The surface that the binder covers on this bacterial anti-sigma factor antagonist spans one face of a helix, the strands beside it and several loops, mixing hydrophobic side chains with polar groups. Every structure here is computed, and each verdict on binding is a prediction from a modeled interface rather than a measurement.

The target's sequence: MNLVFDIIKISQVTTDKLDYATIIFKALLPKKVDIDNSKDLWIFFKTLISGGALKIYVDLKELEYIDSSGIGVMINTAKVIRKQNGDIVLANVSDEIKYIFKVINLENFIKIYKTEVEALKTFRYVG

The starting binder, a helical miniprotein of 64 residues: MFEKLAKLWQKLEETDDFDELIEEVEEYEEEVEEDGELSEDEIIVLLNMAKHLKRKIKKKKAAQ

Backbone model:
């Protein structure tokens, strides 16, 4: 799977202990997310959350196709991370993918922003 | 490096050889520390997640 991860700091990381509330995990989805790779995508998100991630930003700028298995991964990720008081947000969705998300009401469950800047702003306020 | 960590995490669900898996995670930790392309923040996060994985492996081993 061609998933690209990056780490975005909200503020200078402390020297004594890691505070995941100050760290955003960025995932750039590949062109296609379907039954062939959705399990691997789920494992990546589950690993982030199990490792302590509280803030996941998913960049959809390369995403051209997603099916019910990929959508299920996004929903499950949101459910799991929210139990730990975290969240997952999406950005850079194409009009075609946005239409699919609208038909299934995904926007009522997961926040979708126009731009990366807008998505990252939602995570910049800590407590 | 995250892809390798995720594969190690998945192995916890698939193996009963927990001592070998702990050794693999420790080798991964050394690779992270020696990787010249990782930023300091990436190193800190990856090592912390590897530490969490080792804690889970030890807990699962103790439950057997």
């Amino acid at each position: 799977m061609n998933l690209v991860f990056d780490i975005i700091k909200i503020s200078q990381v402390t020297t004594d202990k890691l505070d995941y509330a100050t760290i955003i995990f960025k995932a750039l989805l590949p062109k296609k997310v379907d039954i062939d790779n959705s399990k691997d995508l789920w494992i990546f998100f589950k690993t982030l959350i199990s490792g302590g991630a509280l803030k996941i930003y998913v960049d959809l700028k390369e995403l051209e196709y997603i099916d019910s298995s990929g959508i299920g991964v996004m929903i499950n990720t949101a459910k799991v991370i929210r139990k730990q008081n975290g969240d997952i947000v999406l950005a850079n969705v194409s009009d075609e993918i946005k239409y699919i998300f609208k038909v299934i009401n995904l926007e009522n469950f997961i926040k979708i922003y126009k731009t990366e800047v807008e998505a990252l702003k939602t995570f910049r306020y800590v407590g | 490096m995250f892809e390798k960590l995720a594969k190690l995490w998945q192995k916890l669900e698939e193996t009963d050889d927990f001592d070998e898996l702990i050794e693999e995670v420790e080798e991964y930790e050394e690779e992270v520390e020696e990787d010249g392309e990782l930023s300091e923040d990436e190193i800190i996060v990856l090592l912390n997640m590897a530490k969490h994985l080792k804690r889970k492996i030890k807990k699962k081993k103790a439950a057997q």

Each trial makes one replacement in the binder and is compared with the running best, which at first is the starting design.

The starting design has no reliable placement on the target, so His52, in the binder's third helix, has no contacts to describe. What does p.His52Arg do?

It outperforms the start in silico and becomes the running best. Arg52 rests against the target's Gly51 and hydrogen bonds to its backbone. Glycine leaves the main chain accessible, and arginine's long reach may help this design settle there.

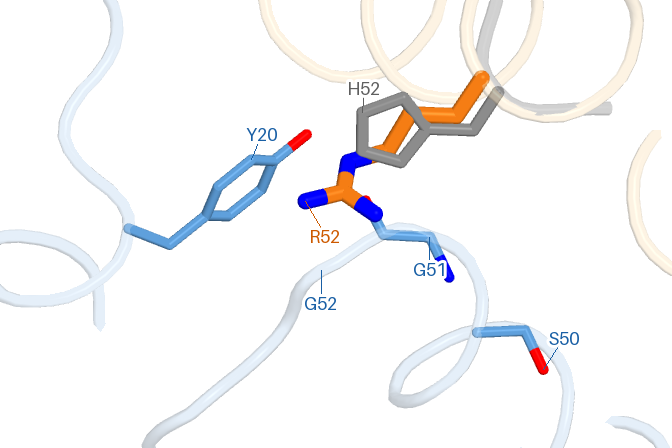
The p.His52Arg site, with the old side chain in gray, the new one in orange and the target's Tyr20, Ser50, Gly51 and Gly52 in blue. In every panel, a dashed line is a polar contact in that particular model; the description keeps to bonds found in a majority of the models.

Asp41, in the binder's third helix, lies against the target's Lys9 and forms a salt bridge with it. How does p.Asp41Trp fare?

The variant underperforms badly in silico, and the model no longer places it with confidence. Tryptophan is bulky and cannot pair charges with lysine, and either could explain the loss.

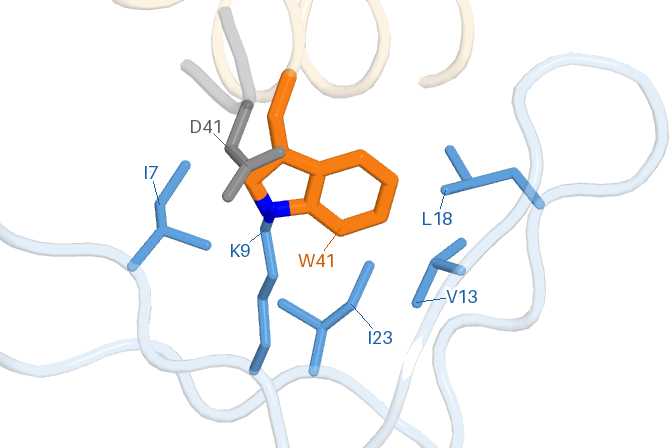
Close-up of p.Asp41Trp with the target's Ile7, Lys9, Val13, Leu18 and Ile23.

Glu3, in the binder's first helix, only grazes the target's Met1 and Leu3. What follows from p.Glu3Gln?

This design underperforms in silico and has no dependable binding position. The replacement removes a charge while keeping nearly the same shape, but such faint contacts do not explain the result.

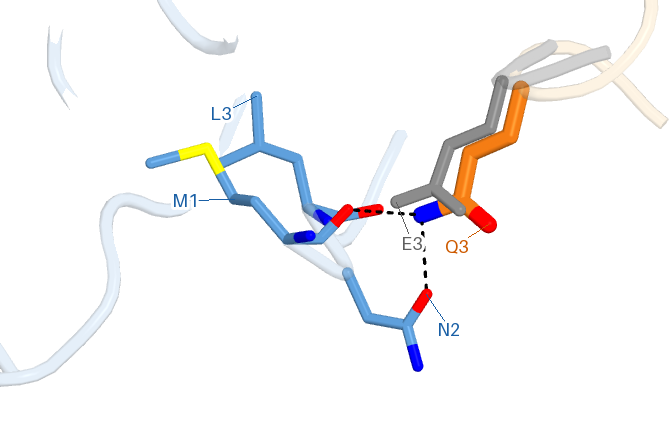
Close-up of p.Glu3Gln with the target's Met1, Asn2 and Leu3.

Val45, in the binder's third helix, sits against Ile7 and Phe25 on the target's strands. What is the effect of p.Val45Leu?

In silico, leucine underperforms valine, and the binder's placement becomes uncertain. Both are hydrophobic, so shape is the likelier cause: the longer leucine may not fit the space that valine fills.

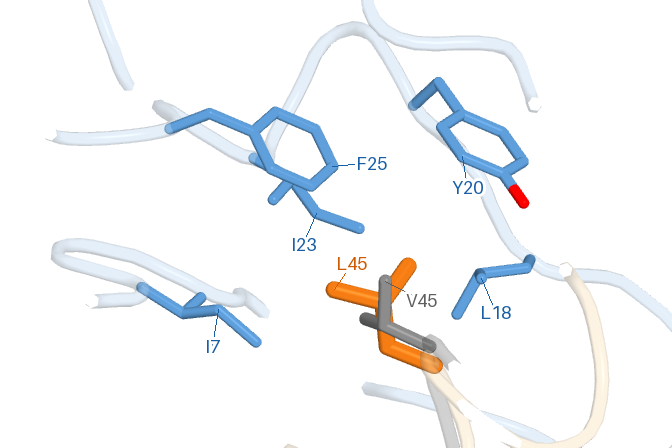
Close-up of p.Val45Leu with the target's Ile7, Leu18, Tyr20, Ile23 and Phe25.

Glu42, in the binder's third helix, touches the target's Ile7 and lies near its Asp6, which is also negative. What comes of p.Glu42His?

It outperforms the running best by a wide margin in silico and is carried forward with Arg52. His42 packs against the target's Phe5 and Ile7 and hydrogen bonds to the Phe5 backbone. The binder's Arg52 also shifts its backbone bond from the target's Gly51 to Ser50. The gain probably combines relief from charge repulsion with a compact ring that can both pack and bond along the strand.

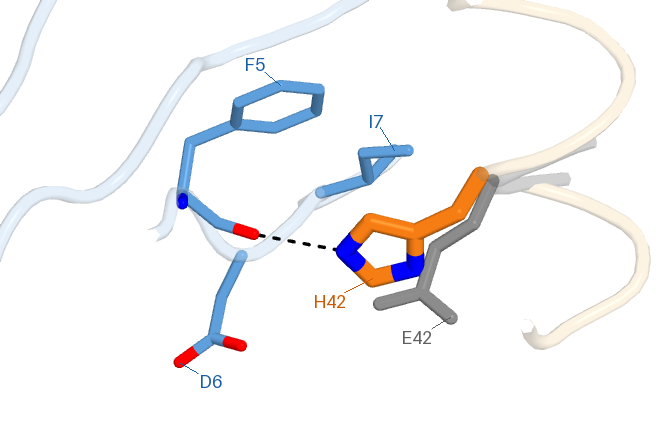
Close-up of p.Glu42His with the target's Phe5, Asp6 and Ile7.

One helical turn along, the binder's Leu46 also leans on the target's Phe5. How does p.Leu46Tyr compare?

It heavily underperforms in silico. Tyr46 hardly reaches Phe5, and the binder's His42 loses both its packing and its hydrogen bond there. New contacts from the binder's Glu3 and Ala6 to the target's Phe44 do not compensate. The larger ring seems to disturb how the third helix sits.

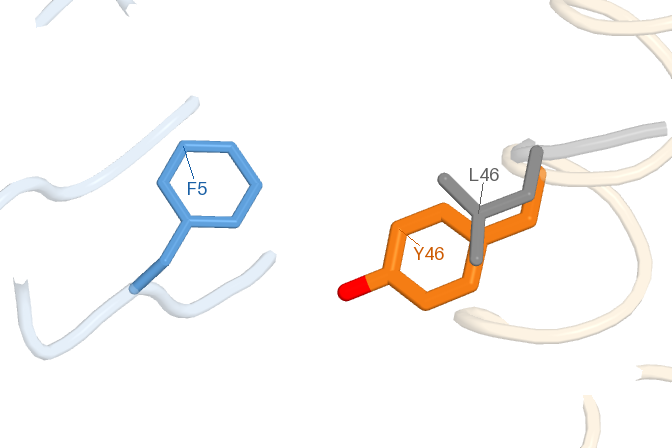
Close-up of p.Leu46Tyr with the target's Phe5.

The binder's His42 lies against the target's Phe5 and Ile7 and bonds to the Phe5 backbone. What happens with p.His42Tyr?

Tyrosine underperforms by a large margin in silico. It merely brushes those two residues and makes no backbone bond. Elsewhere, the binder's Glu3 and Ala6 meet the target's Phe44, and the binder's Glu13 forms a salt bridge with the target's Lys46. Removing the negative charge at position 42 thus appears insufficient, and histidine's size and bonding geometry probably matter too.

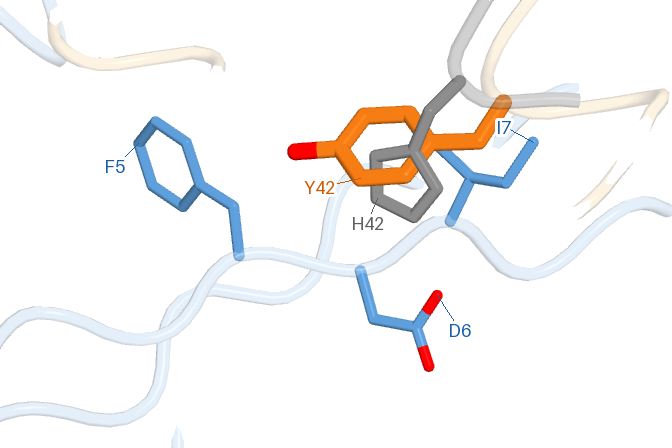
Close-up of p.His42Tyr with the target's Phe5, Asp6 and Ile7.

Ala6, in the binder's first helix, rests on Thr47 of the target's helix. Where does p.Ala6Ser lead?

The serine design underperforms in silico. Ser6 keeps the contact and adds a hydrogen bond to Thr47, while the binder's Arg52 gains one to the target's Gly51 backbone. These contacts do not account for the decline, though serine favors helices less than alanine and its hydroxyl may be costly to bury.

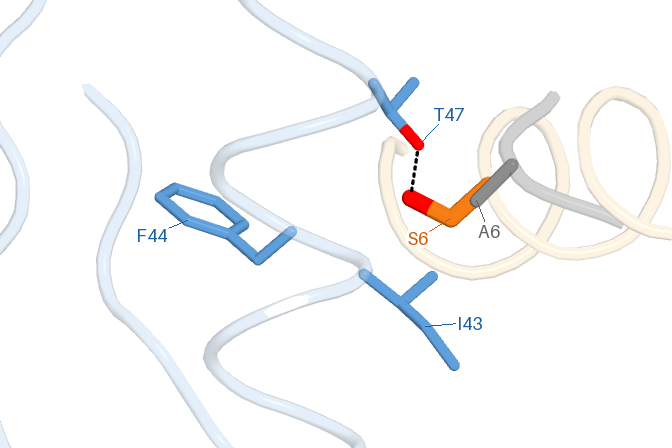
Close-up of p.Ala6Ser with the target's Ile43, Phe44 and Thr47.

The binder's Arg52 now covers the target's Gly51 and Gly52 and bonds to its Ser50 backbone. What does p.Arg52Leu bring?

In silico it underperforms sharply. Leu52 retains only the Gly51 contact, and the binder's His42 loses its bond to the target's Phe5, although the binder's Glu13 pairs with the target's Lys46. With both ends of the helix affected, the cause may be a shift in its seating rather than one missing bond at position 52.

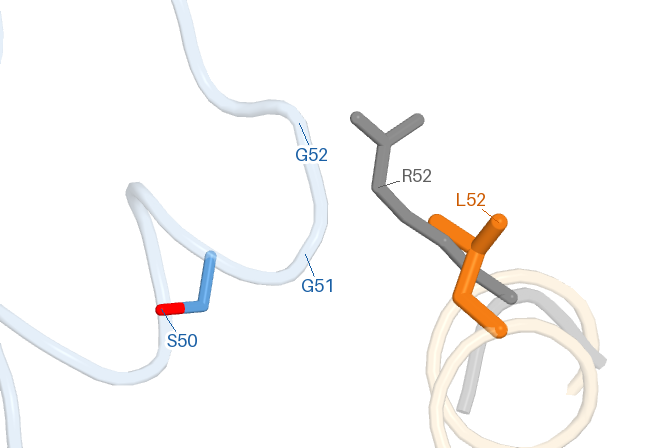
Close-up of p.Arg52Leu with the target's Ser50, Gly51 and Gly52.

Trp9, in the binder's first helix, lies over the target's Ser50 and Gly51. How does the design respond to p.Trp9Asp?

It underperforms the running best in silico. Asp9 touches and hydrogen bonds to the target's Thr47, and the binder's Arg52 and Lys56 gain bonds to the target's Gly51 backbone and Ser50, respectively. However, the binder's His42 loses its backbone bond. A small charged group is probably a poor substitute for a broad ring on this surface.

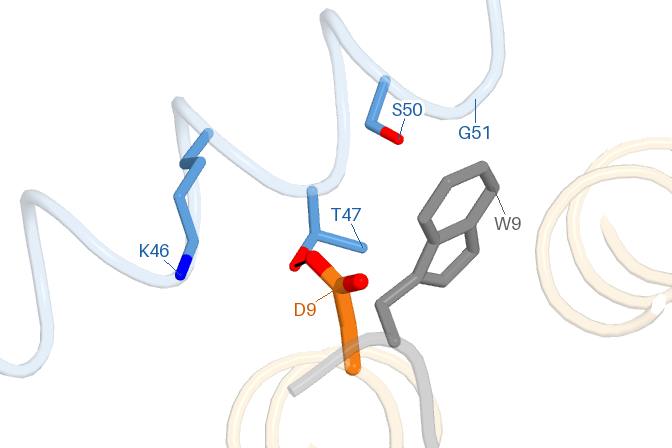
Close-up of p.Trp9Asp with the target's Lys46, Thr47, Ser50 and Gly51.

In the running best, the binder's Asp41 touches the target's Ile7 and forms a salt bridge with its Lys9. What about p.Asp41Val?

Valine underperforms severely in silico, leaving no trustworthy placement. Since a small hydrophobic residue fares as poorly as a large one, the lost charge is a likelier explanation than bulk.

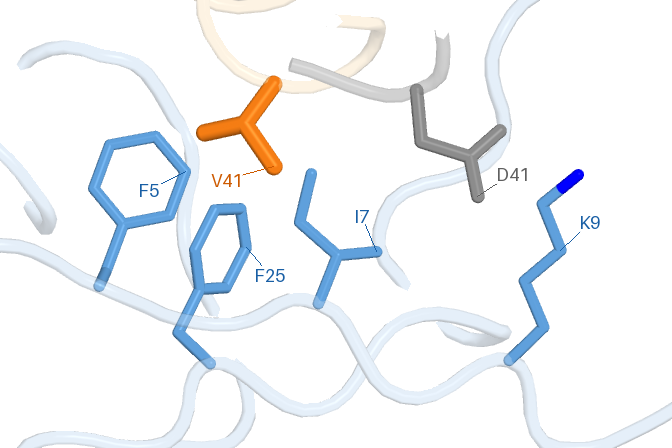
Close-up of p.Asp41Val, laid onto the earlier design's pose, with the target's Phe5, Ile7, Lys9 and Phe25.

Gln10, in the binder's first helix, packs against the target's Ile43. What results from p.Gln10Asn?

The shorter amide underperforms in silico. Asn10 still touches Ile43 and the binder's Arg52 gains a bond to the target's Gly51 backbone, but the binder's His42 loses its bond to the target's Phe5. The local contact explains little, though asparagine's weaker preference for helices may contribute.

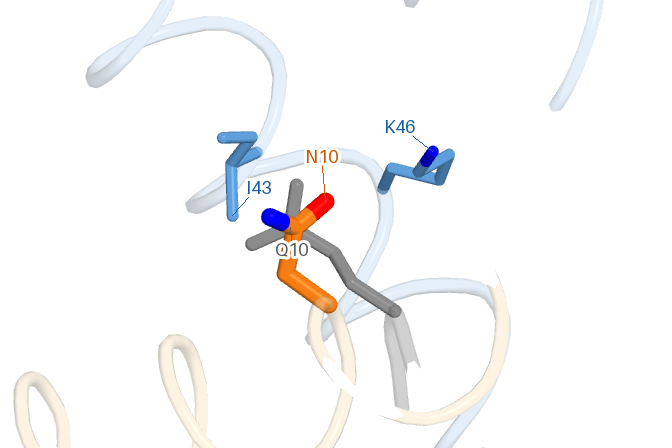
Close-up of p.Gln10Asn with the target's Ile43 and Lys46.

The binder's Trp9 still lies across the target's Ser50 and Gly51. How does p.Trp9Phe turn out?

Phenylalanine outperforms tryptophan in silico, so the running best now carries Phe9, His42 and Arg52. Phe9 packs against the target's Thr47 and Ser50. The binder's Lys56 also comes to rest on Ser50, while its Arg52 gives up the bond to that residue's backbone. The smaller ring may sit more snugly against the target's helix while still offering a flat face.

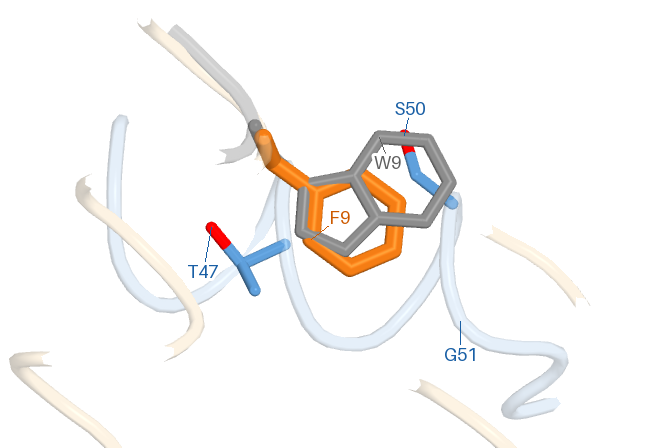
Close-up of p.Trp9Phe with the target's Thr47, Ser50 and Gly51.

With Phe9 in place, the binder's Leu46 still contacts the target's Phe5. What does p.Leu46Tyr do in this setting?

Once more it underperforms in silico, though by less. Tyr46 does pack against Phe5, and the binder's Phe9 reaches the target's Gly51, but the binder's Asn48 loses a hydrogen bond to the target's Tyr20. In both settings tyrosine costs a bond elsewhere on the third helix, suggesting that it displaces the helix.

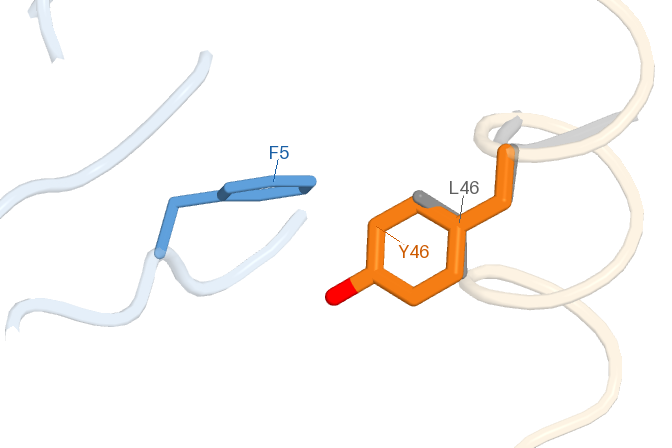
Close-up of p.Leu46Tyr in the Phe9 design, with the target's Phe5.

The binder's Ala6 remains against the target's Thr47. What is the outcome of p.Ala6Ile?

The design underperforms greatly in silico. Ile6 touches the target's Phe44 as well as Thr47, and the binder's Phe9 reaches the target's Gly51. Yet the binder's His42 and Leu46 lose their bond and packing, respectively, with the target's Phe5, and its Asn48 loses the bond to the target's Tyr20. The extra bulk may lever the third helix out of position.

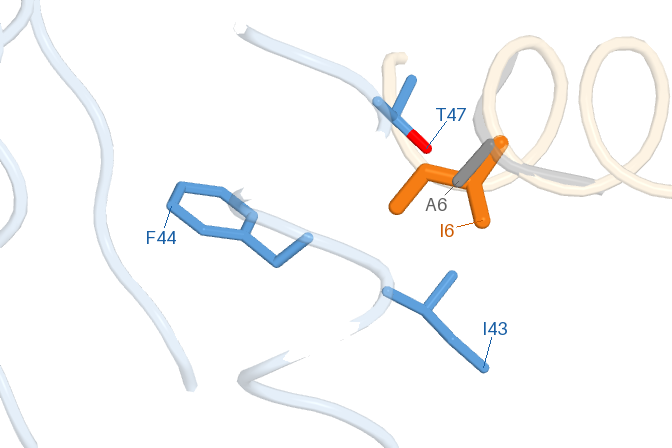
Close-up of p.Ala6Ile with the target's Ile43, Phe44 and Thr47.

Glu33, in the binder's second helix, makes no lasting contact with the target. What does the charge reversal p.Glu33Lys do?

The two designs perform about equally in silico, and the running best stands. Lys33 has no stable contact either, which probably explains why the charge matters so little.

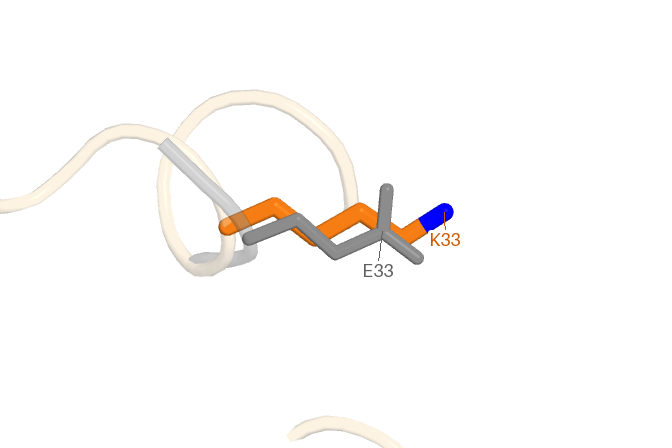
Close-up of p.Glu33Lys, with no target residue near enough to be drawn.

In the current design, the binder's Arg52 touches the target's Gly51 and Gly52 and bonds to the Gly51 backbone. How does p.Arg52Val perform?

It roughly matches the running best in silico, and arginine is retained. Val52 keeps only the Gly51 contact, so the hydrogen bond appears dispensable here. Leucine kept that same contact and fared much worse, but it was tried alongside Trp9. Either side-chain shape or the surrounding design could be responsible.

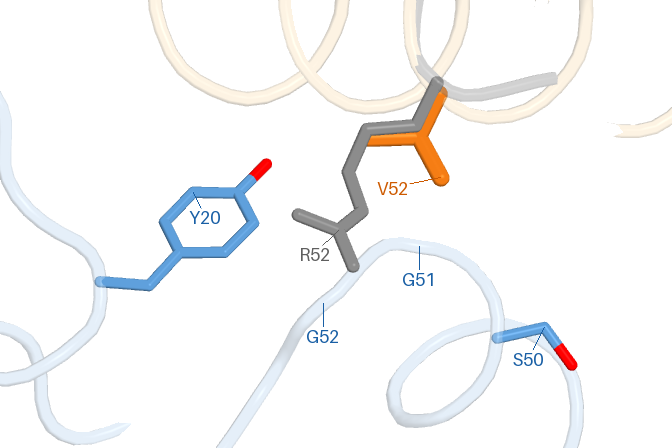
Close-up of p.Arg52Val with the target's Tyr20, Ser50, Gly51 and Gly52.

The binder's Phe9 rests on the target's Thr47 and Ser50. What changes with p.Phe9Met?

Methionine underperforms markedly in silico. It touches the same two residues, while the binder's Lys56 trades its packing on Ser50 for a bond to that residue's backbone. Such similar contacts leave the size of the drop unexplained, but a flexible chain may cover this patch less well than a rigid ring.

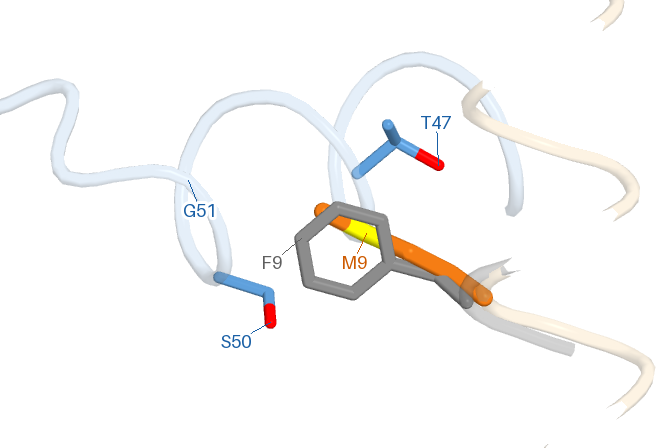
Close-up of p.Phe9Met with the target's Thr47, Ser50 and Gly51.

The best design overall carries p.Trp9Phe + p.Glu42His + p.His52Arg. It far outperforms the start in silico, and its interface is predicted with confidence.

Its sequence: MFEKLAKLFQKLEETDDFDELIEEVEEYEEEVEEDGELSEDHIIVLLNMAKRLKRKIKKKKAAQ

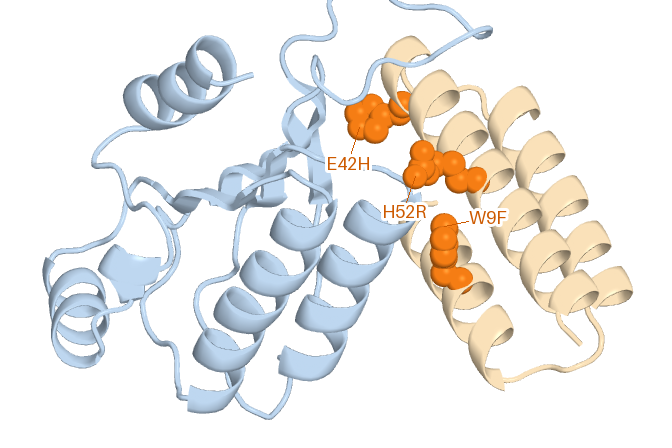
The final complex, with the target in pale blue, the binder in pale orange and the side chains that differ from the start as orange spheres.

Along the target's strands, the predictions favor a closely fitted third helix. They prefer histidine at binder position 42, bonding to the target's Phe5 backbone, with valine at 45 against the target's Ile7 and Phe25 and leucine at 46 against its Phe5. Aspartate is favored at 41, although its salt bridge is not among the final design's contacts. Arginine at 52 caps the target's Gly51 and Gly52, with valine comparable in the final setting.

Against the target's helix, the predictions favor alanine at binder position 6, an aromatic ring at 9, preferably phenylalanine, and glutamine at 10. Several binder residues contribute contacts but were never varied: Phe2 and Met49 pack against hydrophobic target residues including Leu48, Asn48 bonds to the target's Tyr20, and Lys56 rests on its Ser50.

The predictions disfavor a negative charge facing the target's Asp6, hydrophobic replacements at binder position 41, tyrosine at 42 or 46, and extra bulk at 6 or 45. They also argue against glutamine at 3 and leucine at 52, for less clear reasons. Above all, they favor keeping both binder helices well seated, since an added contact or hydrogen bond often comes with a weaker predicted interface overall.